# Substitutions in a nanobody against a bacterial YCII-related domain protein

Target, a bacterial YCII-related domain-containing protein: MKYGFLLLLAVFFFNSGFAQTKKEKTFKDGDYVMKQYYFVMLTKGARRHEITDTAIINKIQAGHLANIDRLAKEGKILVAGPFGDNGDWRGIFIFDCETQEEVEKLLQSDPAIAAGRLAYEIHPWWTAKNAVFK

Starting nanobody (VHH), numbered sequentially: QVQLQESGGGLVQAGGSLRLSCAKSGRSSVTFVMGWFRQAPGKEREFVAAIKAADGSTNYADSVKGRFTILRDKGMNTAYLQMNSLEPEDTAVYYCAAATNFGYEESDMDFWGQGTQVTVSS

Predicted starting complex, target first:
Amino acid sequence: MKYGFLLLLAVFFFNSGFAQTKKEKTFKDGDYVMKQYYFVMLTKGARRHEITDTAIINKIQAGHLANIDRLAKEGKILVAGPFGDNGDWRGIFIFDCETQEEVEKLLQSDPAIAAGRLAYEIHPWWTAKNAVFK
Amino acid sequence: QVQLQESGGGLVQAGGSLRLSCAKSGRSSVTFVMGWFRQAPGKEREFVAAIKAADGSTNYADSVKGRFTILRDKGMNTAYLQMNSLEPEDTAVYYCAAATNFGYEESDMDFWGQGTQVTVSS
């Protein structure tokens, strides 16, 4: 009773990195396979008006774009684009990630979010798997 | 990686004309607005003119209406500021800026050039 209990607790909890393999949330709806993505709304951050030094803004923006490119290359961001109006909503991302925690971590590596030029909301979002715009 | 580089600044006599250029280079990025701001010594940076990519619509500060014209190439890779009837009060460092959204206020700008000096002598 003693030995089996101790071994199971120690080994399983630290080696349950059973597959960081991609687990998609899907279901079939007629001829469609529906898949859950994560929709991210980007908004003006609380410090946007405080950051006025143009060299600082250029550096933040360069890092922001580089982070988007990296995440797109890694297959994490599938869509990125700005809104076409002039309000607090700045743009969106569509993420292909397994969990909201993963999305949160990836967003926190964005210099624009870290500096407070951008803020965000994360929402689970369902659409046809591999949908494309025509 | 997007860079904006101004050119065409210099010394000009009052009543003269000058044309500024702003070239966008580096990685592809969508810029929906390109604009010009200026800063005279001891003053705050102020809006001059902006042009929107979608419909070519323009906005101008009241102080330059009728004298300045903002233009762009069709790819929005270069914006121009044609400055006519220059006055000594137009003396400033002129900055090109661009936004990834459709705002033209200073806080909407995501990319900035280093500036080019315009000096209007009397």
């Amino acid at each position: 009773m003693k030995y089996g209990f101790l071994l199971l607790l120690a080994v399983f909890f630290f080696n349950s990195g059973f597959a960081q393999t991609k687990k998609e949330k899907t279901f079939k709806d007629g001829d469609y396979v529906m898949k859950q993505y994560y929709f991210v709304m980007l908004t003006k951050g609380a410090r946007r008006h405080e950051i006025t030094d143009t060299a600082i803004i250029n550096k933040i923006q360069a890092g922001h774009l580089a982070n988007i490119d990296r995440l797109a290359k890694e297959g994490k961001i599938l869509v990125a684009g700005p809104f076409g109006d002039n309000g607090d909503w700045r743009g969106i991302f569509i993420f292909d990630c397994e969990t909201q925690e993963e999305v949160e971590k990836l967003l926190q590596s964005d210099p624009a979010i870290a500096a407070g030029r951008l803020a965000y909301e994360i929402h689970p979002w369902w659409t046809a798997k591999n949908a494309v715009f025509k | 990686q997007v860079q904006l580089q101004e050119s065409g600044g210099g010394l000009v006599q009052a009543g003269g004309s000058l044309r500024l250029s702003c070239a966008k280079s580096g990685r592809s990025s969508v810029t929906f607005v390109m604009g010009w701001f200026r800063q005279a010594p001891g003053k705050e940076r102020e809006f001059v003119a902006a042009i929107k990519a979608a419909d070519g619509s323009t906005n101008y500060a009241d102080s330059v209406k009728g004298r300045f014209t903002i233009l762009r190439d069709k790819g929005m890779n270069t914006a121009y500021l044609q400055m006519n009837s220059l006055e000594p009060e137009d003396t400033a460092v002129y900055y090109c800026a661009a936004a990834t959204n459709f705002g033209y206020e200073e806080s909407d700008m995501d990319f900035w050039g280093q500036g080019t000096q315009v000096t209007v002598s009397s």

The target site spans helical residues including R48, Q61, L65 and D69, strand residues K44, P82 and R90, and loop residues including F83 to N86 and R117. The nanobody meets it mainly through CDR3, with further contacts from CDR1 and the framework. All structures and outcomes here are computed predictions, not measurements. The starting design is the first lead.

## D to T at position 110

Binder D110, in CDR3, forms salt bridges with target R48, R90 and R117 and rests against Q61. The T110 mutant is predicted to be a far worse binder than the current lead. No reliable pose emerges, probably because neutral threonine cannot balance the clustered arginines.

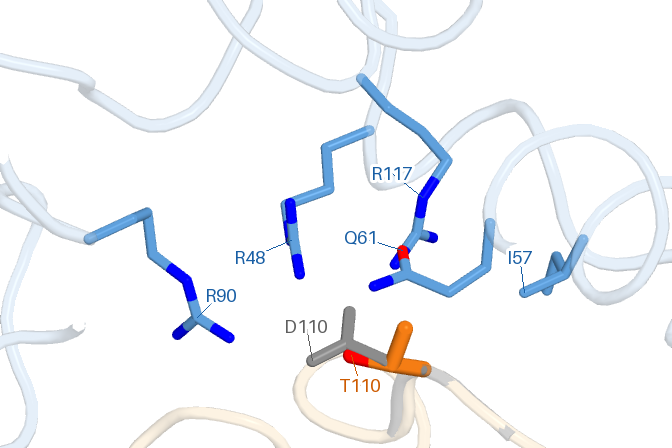
D110T overlaid on the earlier pose, with the old side chain gray, the new one orange, and target residues including R48, R90 and R117 blue. These views use one predicted model apiece and draw its polar contacts as dashes; the text follows the consensus of the predictions, so the two can differ.

## D to L at position 110

Leucine replaces the same arginine-bound aspartate. Computationally, this mutant binds far less favorably than the current lead. Its placement is uncertain, and a hydrocarbon side chain likely suits these charged surroundings poorly.

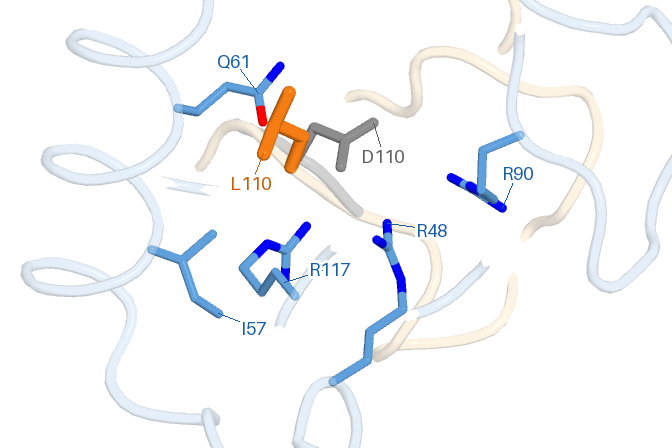
D110L overlaid on the earlier pose, near target R48, R90 and R117.

## R to L at position 27

Binder R27, in CDR1, lies against target L65, hydrogen-bonds to its backbone and pairs with D69. Leucine is expected to leave binding about the same, and the lead is kept. L27 makes no consistent target contact, so the arginine's interactions may add little net benefit here.

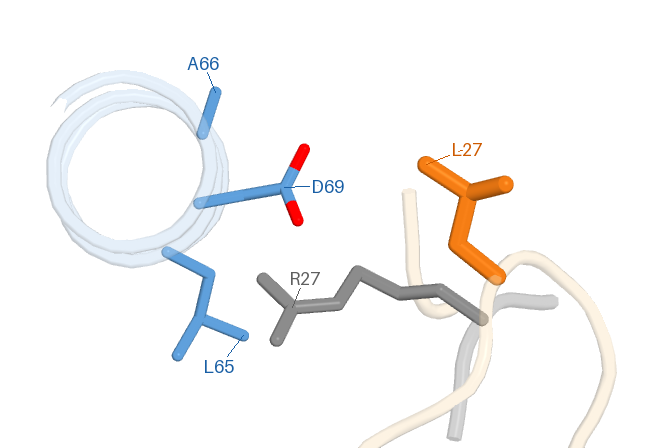
R27L beside target L65, A66 and D69.

## D to G at position 108

Binder D108, in CDR3, forms salt bridges with target K44 and R90, plus a backbone hydrogen bond to R90. Predicted affinity falls with glycine. The backbone bond survives and binder F32 gains contact with target G84, but these apparently cannot make up for the lost charge pairs.

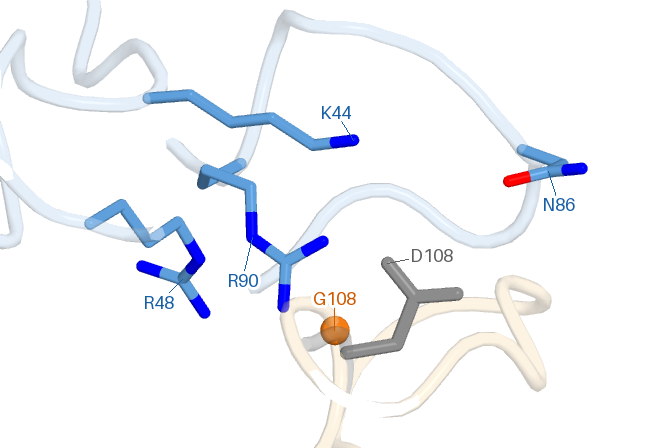
D108G with target K44, R48, N86 and R90.

## D to S at position 110

Serine replaces the binder aspartate that bridges three target arginines. The mutant is modelled as binding much more loosely. It has no dependable pose, suggesting that a small hydroxyl group cannot stand in for a carboxylate.

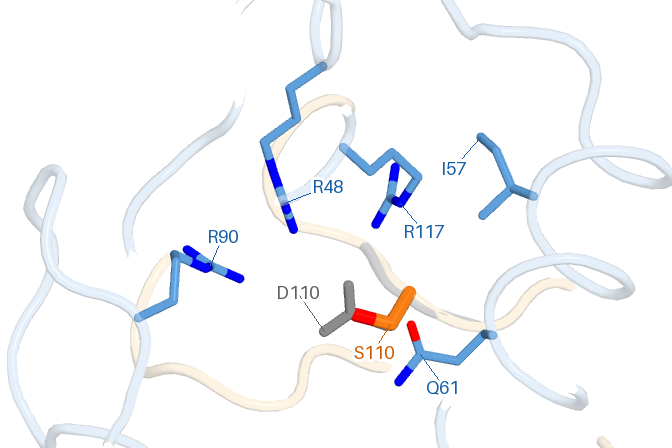
D110S overlaid on the earlier pose, near target R48, R90 and R117.

## N to R at position 101

Binder N101, in CDR3, hydrogen-bonds to the backbone of target F83 and R90 and sits against R90. The R101 mutant is a far worse predicted binder than the current lead. The complex cannot be modelled with confidence; a long, positive side chain may crowd and repel R90.

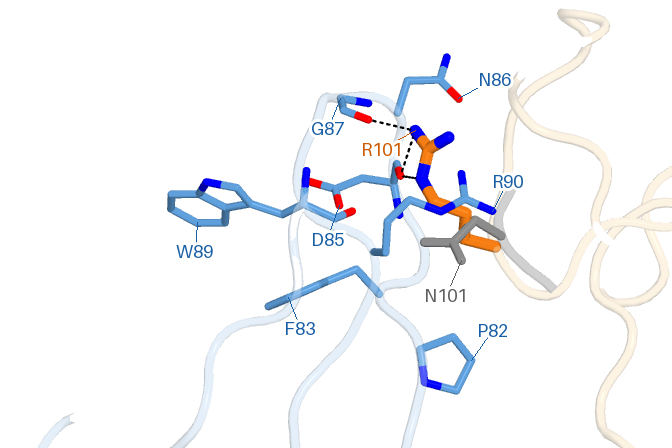
N101R near target F83, D85 and R90.

## G to I at position 103

Binder G103, in CDR3, only grazes target N86. With isoleucine, computed binding compares very unfavorably with the current lead. No trustworthy pose results, perhaps because the loop needs glycine's small size or backbone freedom.

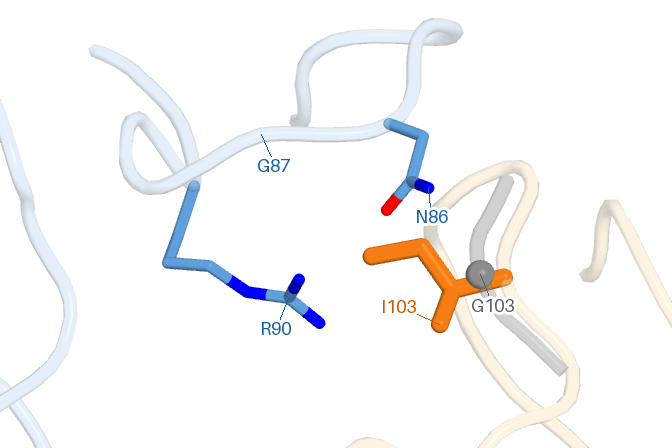
G103I beside target N86, G87 and R90.

## F to H at position 102

Binder F102, in CDR3, lies against target G84 and D85. There is reason to expect stronger binding with histidine, and this mutant becomes the current lead. H102 keeps both contacts, reaches N86, hydrogen-bonds to the G84 backbone and forms a backbone-to-backbone bond with D85. Binder S107 also gains a hydrogen bond to target H49. Histidine probably suits this polar loop because it offers a flat ring that can also hydrogen-bond.

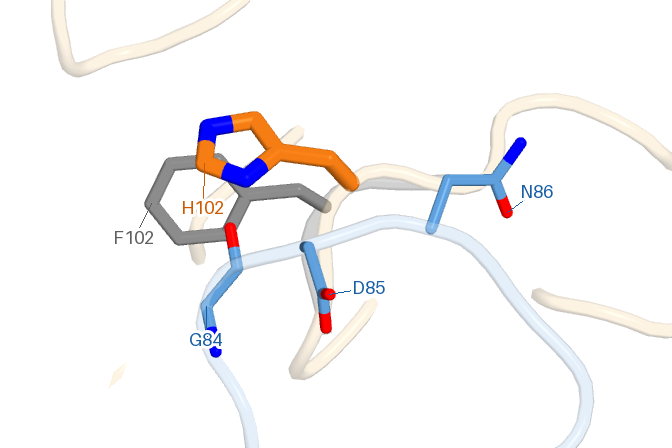
F102H against target G84, D85 and N86.

## N to D at position 101

In the H102 lead, binder N101 touches and hydrogen-bonds to target R90. Predicted affinity is reduced with aspartate, although D101 stays against R90 and forms a salt bridge with it. Losing the amide's hydrogen-bond donor, or bringing negative charge near target D85, may outweigh the new pairing.

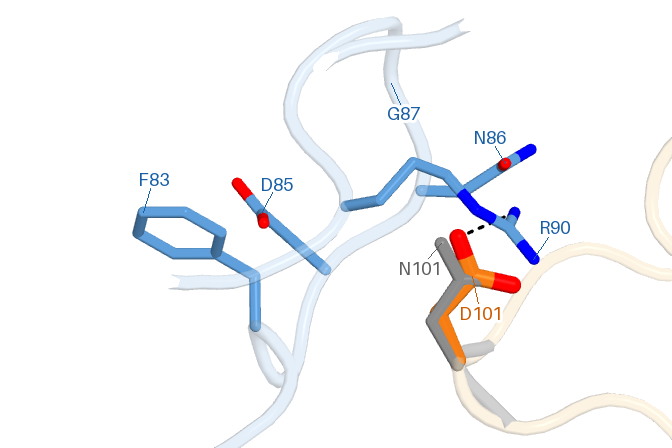
N101D near target F83, D85 and R90, with the earlier binder overlaid on the new pose.

## D to A at position 110

Binder D110 still engages target R48, R90, R117 and Q61 in this lead. The alanine mutant is predicted to bind far more loosely. It yields no convincing pose, and since alanine adds no bulk, the missing carboxylate is the likely cause.

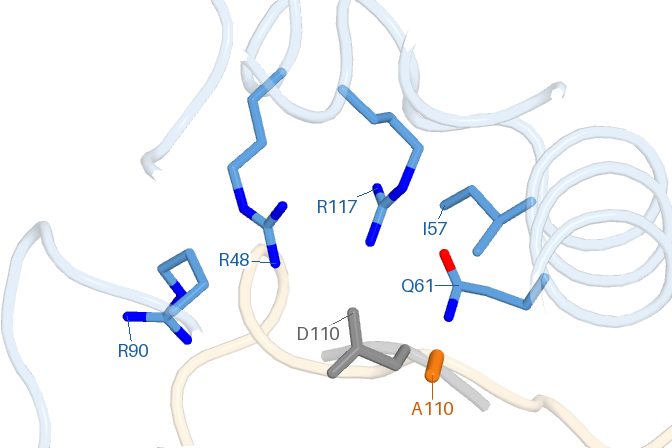
D110A among target R48, Q61, R90 and R117.

## N to A at position 101

Alanine removes the binder amide that hydrogen-bonds to target R90. The mutant is a worse predicted binder than the current lead. A101 only brushes F83 and R90. Together with the arginine and aspartate mutants, this suggests the position needs asparagine's particular size and neutral polarity.

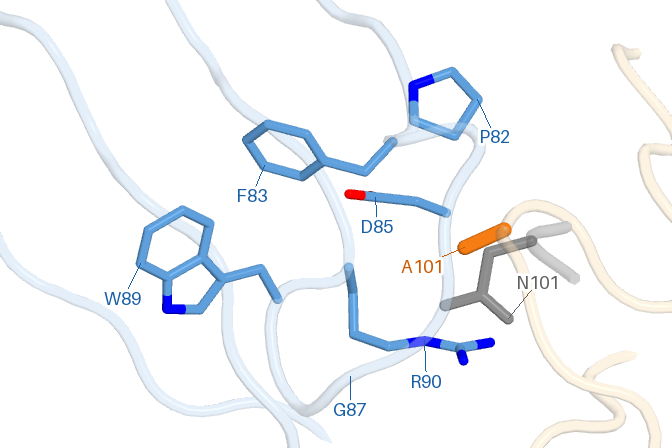
N101A near target P82, F83 and R90.

## D to T at position 110, with H102

Threonine again replaces the binder aspartate among the target arginines, this time in the H102 background. Computed binding is much less favorable than the current lead's. The pose is again unresolved, so H102 apparently cannot compensate for the missing charge.

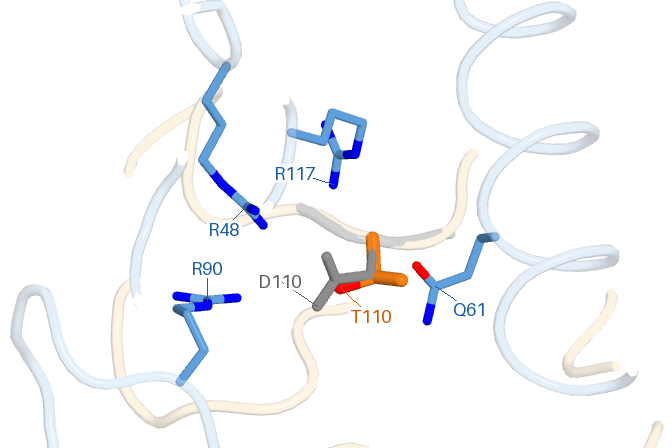
D110T overlaid on the earlier pose, near target R48, Q61, R90 and R117.

## T to Q at position 100

Binder T100, in CDR3, makes only glancing contact with target P82, F83 and R90. Glutamine is expected to strengthen binding, and this mutant becomes the current lead, retaining H102. Q100 hydrogen-bonds to target Q61, probably because its longer side chain carries an amide within reach of the helix. The predicted gain comes despite binder F32 leaving target P82 and binder D108 losing its salt bridge with R90.

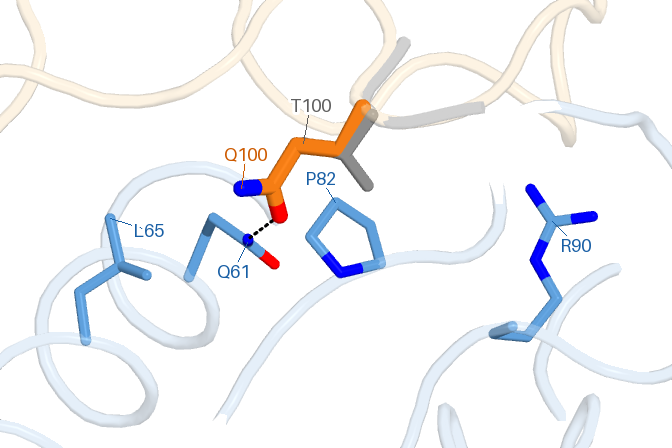
T100Q with target Q61, L65, P82 and R90.

## D to S at position 108

Binder D108 now pairs only with target K44. Predicted affinity drops sharply with serine. S108 makes a backbone hydrogen bond to target R90 but has no salt bridge. As with glycine, the lost negative charge is the likely reason.

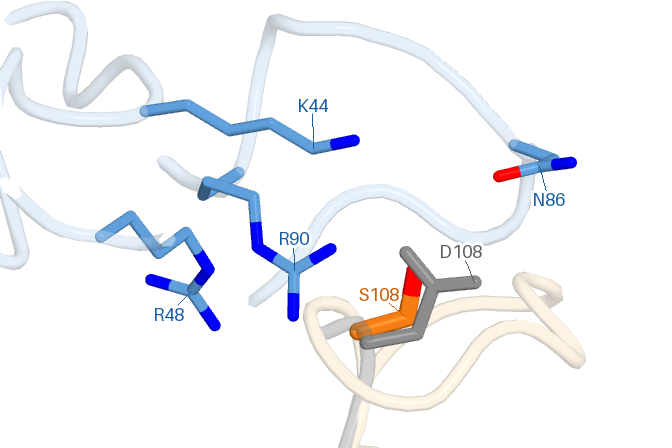
D108S near target K44, R48 and R90.

## G to M at position 103

Methionine replaces the binder glycine that skims target N86. The mutant is modelled as binding far more loosely. Yet M103 contacts N86, G87 and R90, binder D108 and D110 regain salt bridges with R90, and D108 adds a backbone bond to it. These contacts do not explain the result; as with isoleucine, crowding or loop strain is possible.

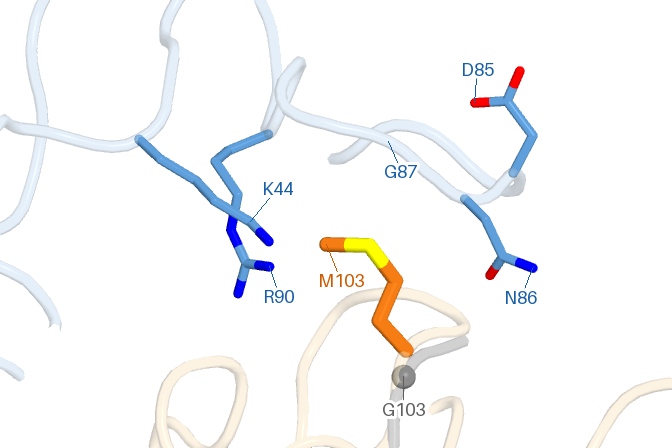
G103M beside target N86, G87 and R90.

## S to H at position 29

Binder S29, in CDR1, has only slight contact with target L65. The H29 mutant is predicted to be a worse binder than the current lead. Histidine settles against L65 and binder F32 regains target P82, but binder R27 loses its contact with L65. The new ring may simply displace a better-placed neighbor.

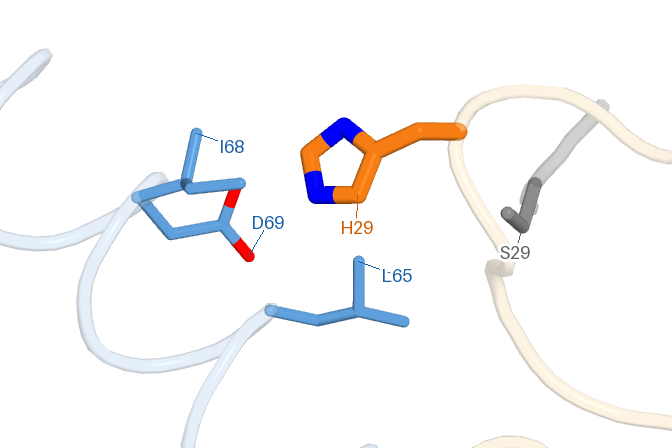
S29H near target L65, I68 and D69.

## R to I at position 27

In this lead, binder R27 rests on target L65 and pairs with D69. Computationally, the isoleucine mutant binds less favorably. I27 holds no lasting target contact, but neither did the tolerated leucine, so lost contacts alone do not explain the decline. Isoleucine's branching or the changed background may matter.

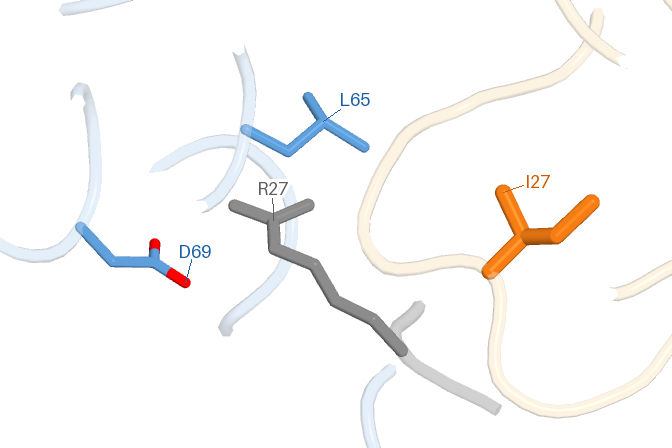
R27I beside target L65 and D69.

## The final design

The best design carries F to H at position 102 and T to Q at position 100. It is predicted to bind far better than the starting nanobody, with moderate confidence in the modelled interface.

Final sequence: QVQLQESGGGLVQAGGSLRLSCAKSGRSSVTFVMGWFRQAPGKEREFVAAIKAADGSTNYADSVKGRFTILRDKGMNTAYLQMNSLEPEDTAVYYCAAAQNHGYEESDMDFWGQGTQVTVSS

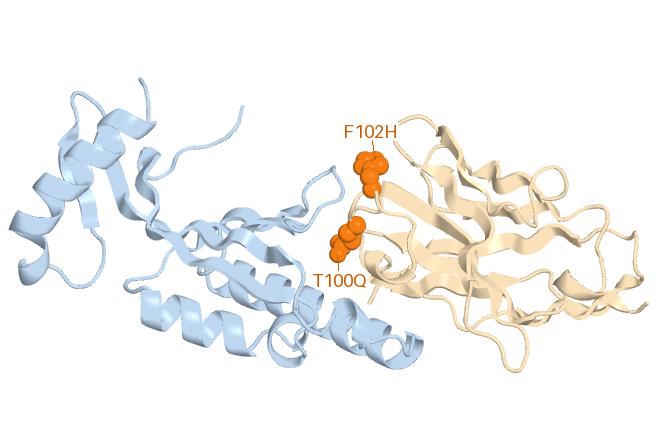
The final complex, with the target pale blue, the binder pale orange and the substituted side chains H102 and Q100 as orange spheres.

## What this target wants from a binder

The predictions favor a CDR3 that meets the target's basic residues with well-placed acids. Binder D110 pairs with target R48 and R117 in the final model, and binder D108 with target K44. Every neutral replacement tried at either position lowers predicted binding.

Nearby, they favor polar side chains with the right reach: binder Q100 for target Q61, N101 for F83 and R90, and H102 for the G84 and D85 loop. Binder F111 lies against target Q61 and L65, and binder W112 against T54 and I57, though neither was varied. In CDR1, R27 is a reasonable residue to keep for target L65 and D69, although leucine is tolerated in the starting background.

The predictions argue against bulky residues at binder position 103, charge or truncation at 101, histidine at 29 and isoleucine at 27. An extra contact or salt bridge is not enough by itself to improve predicted binding.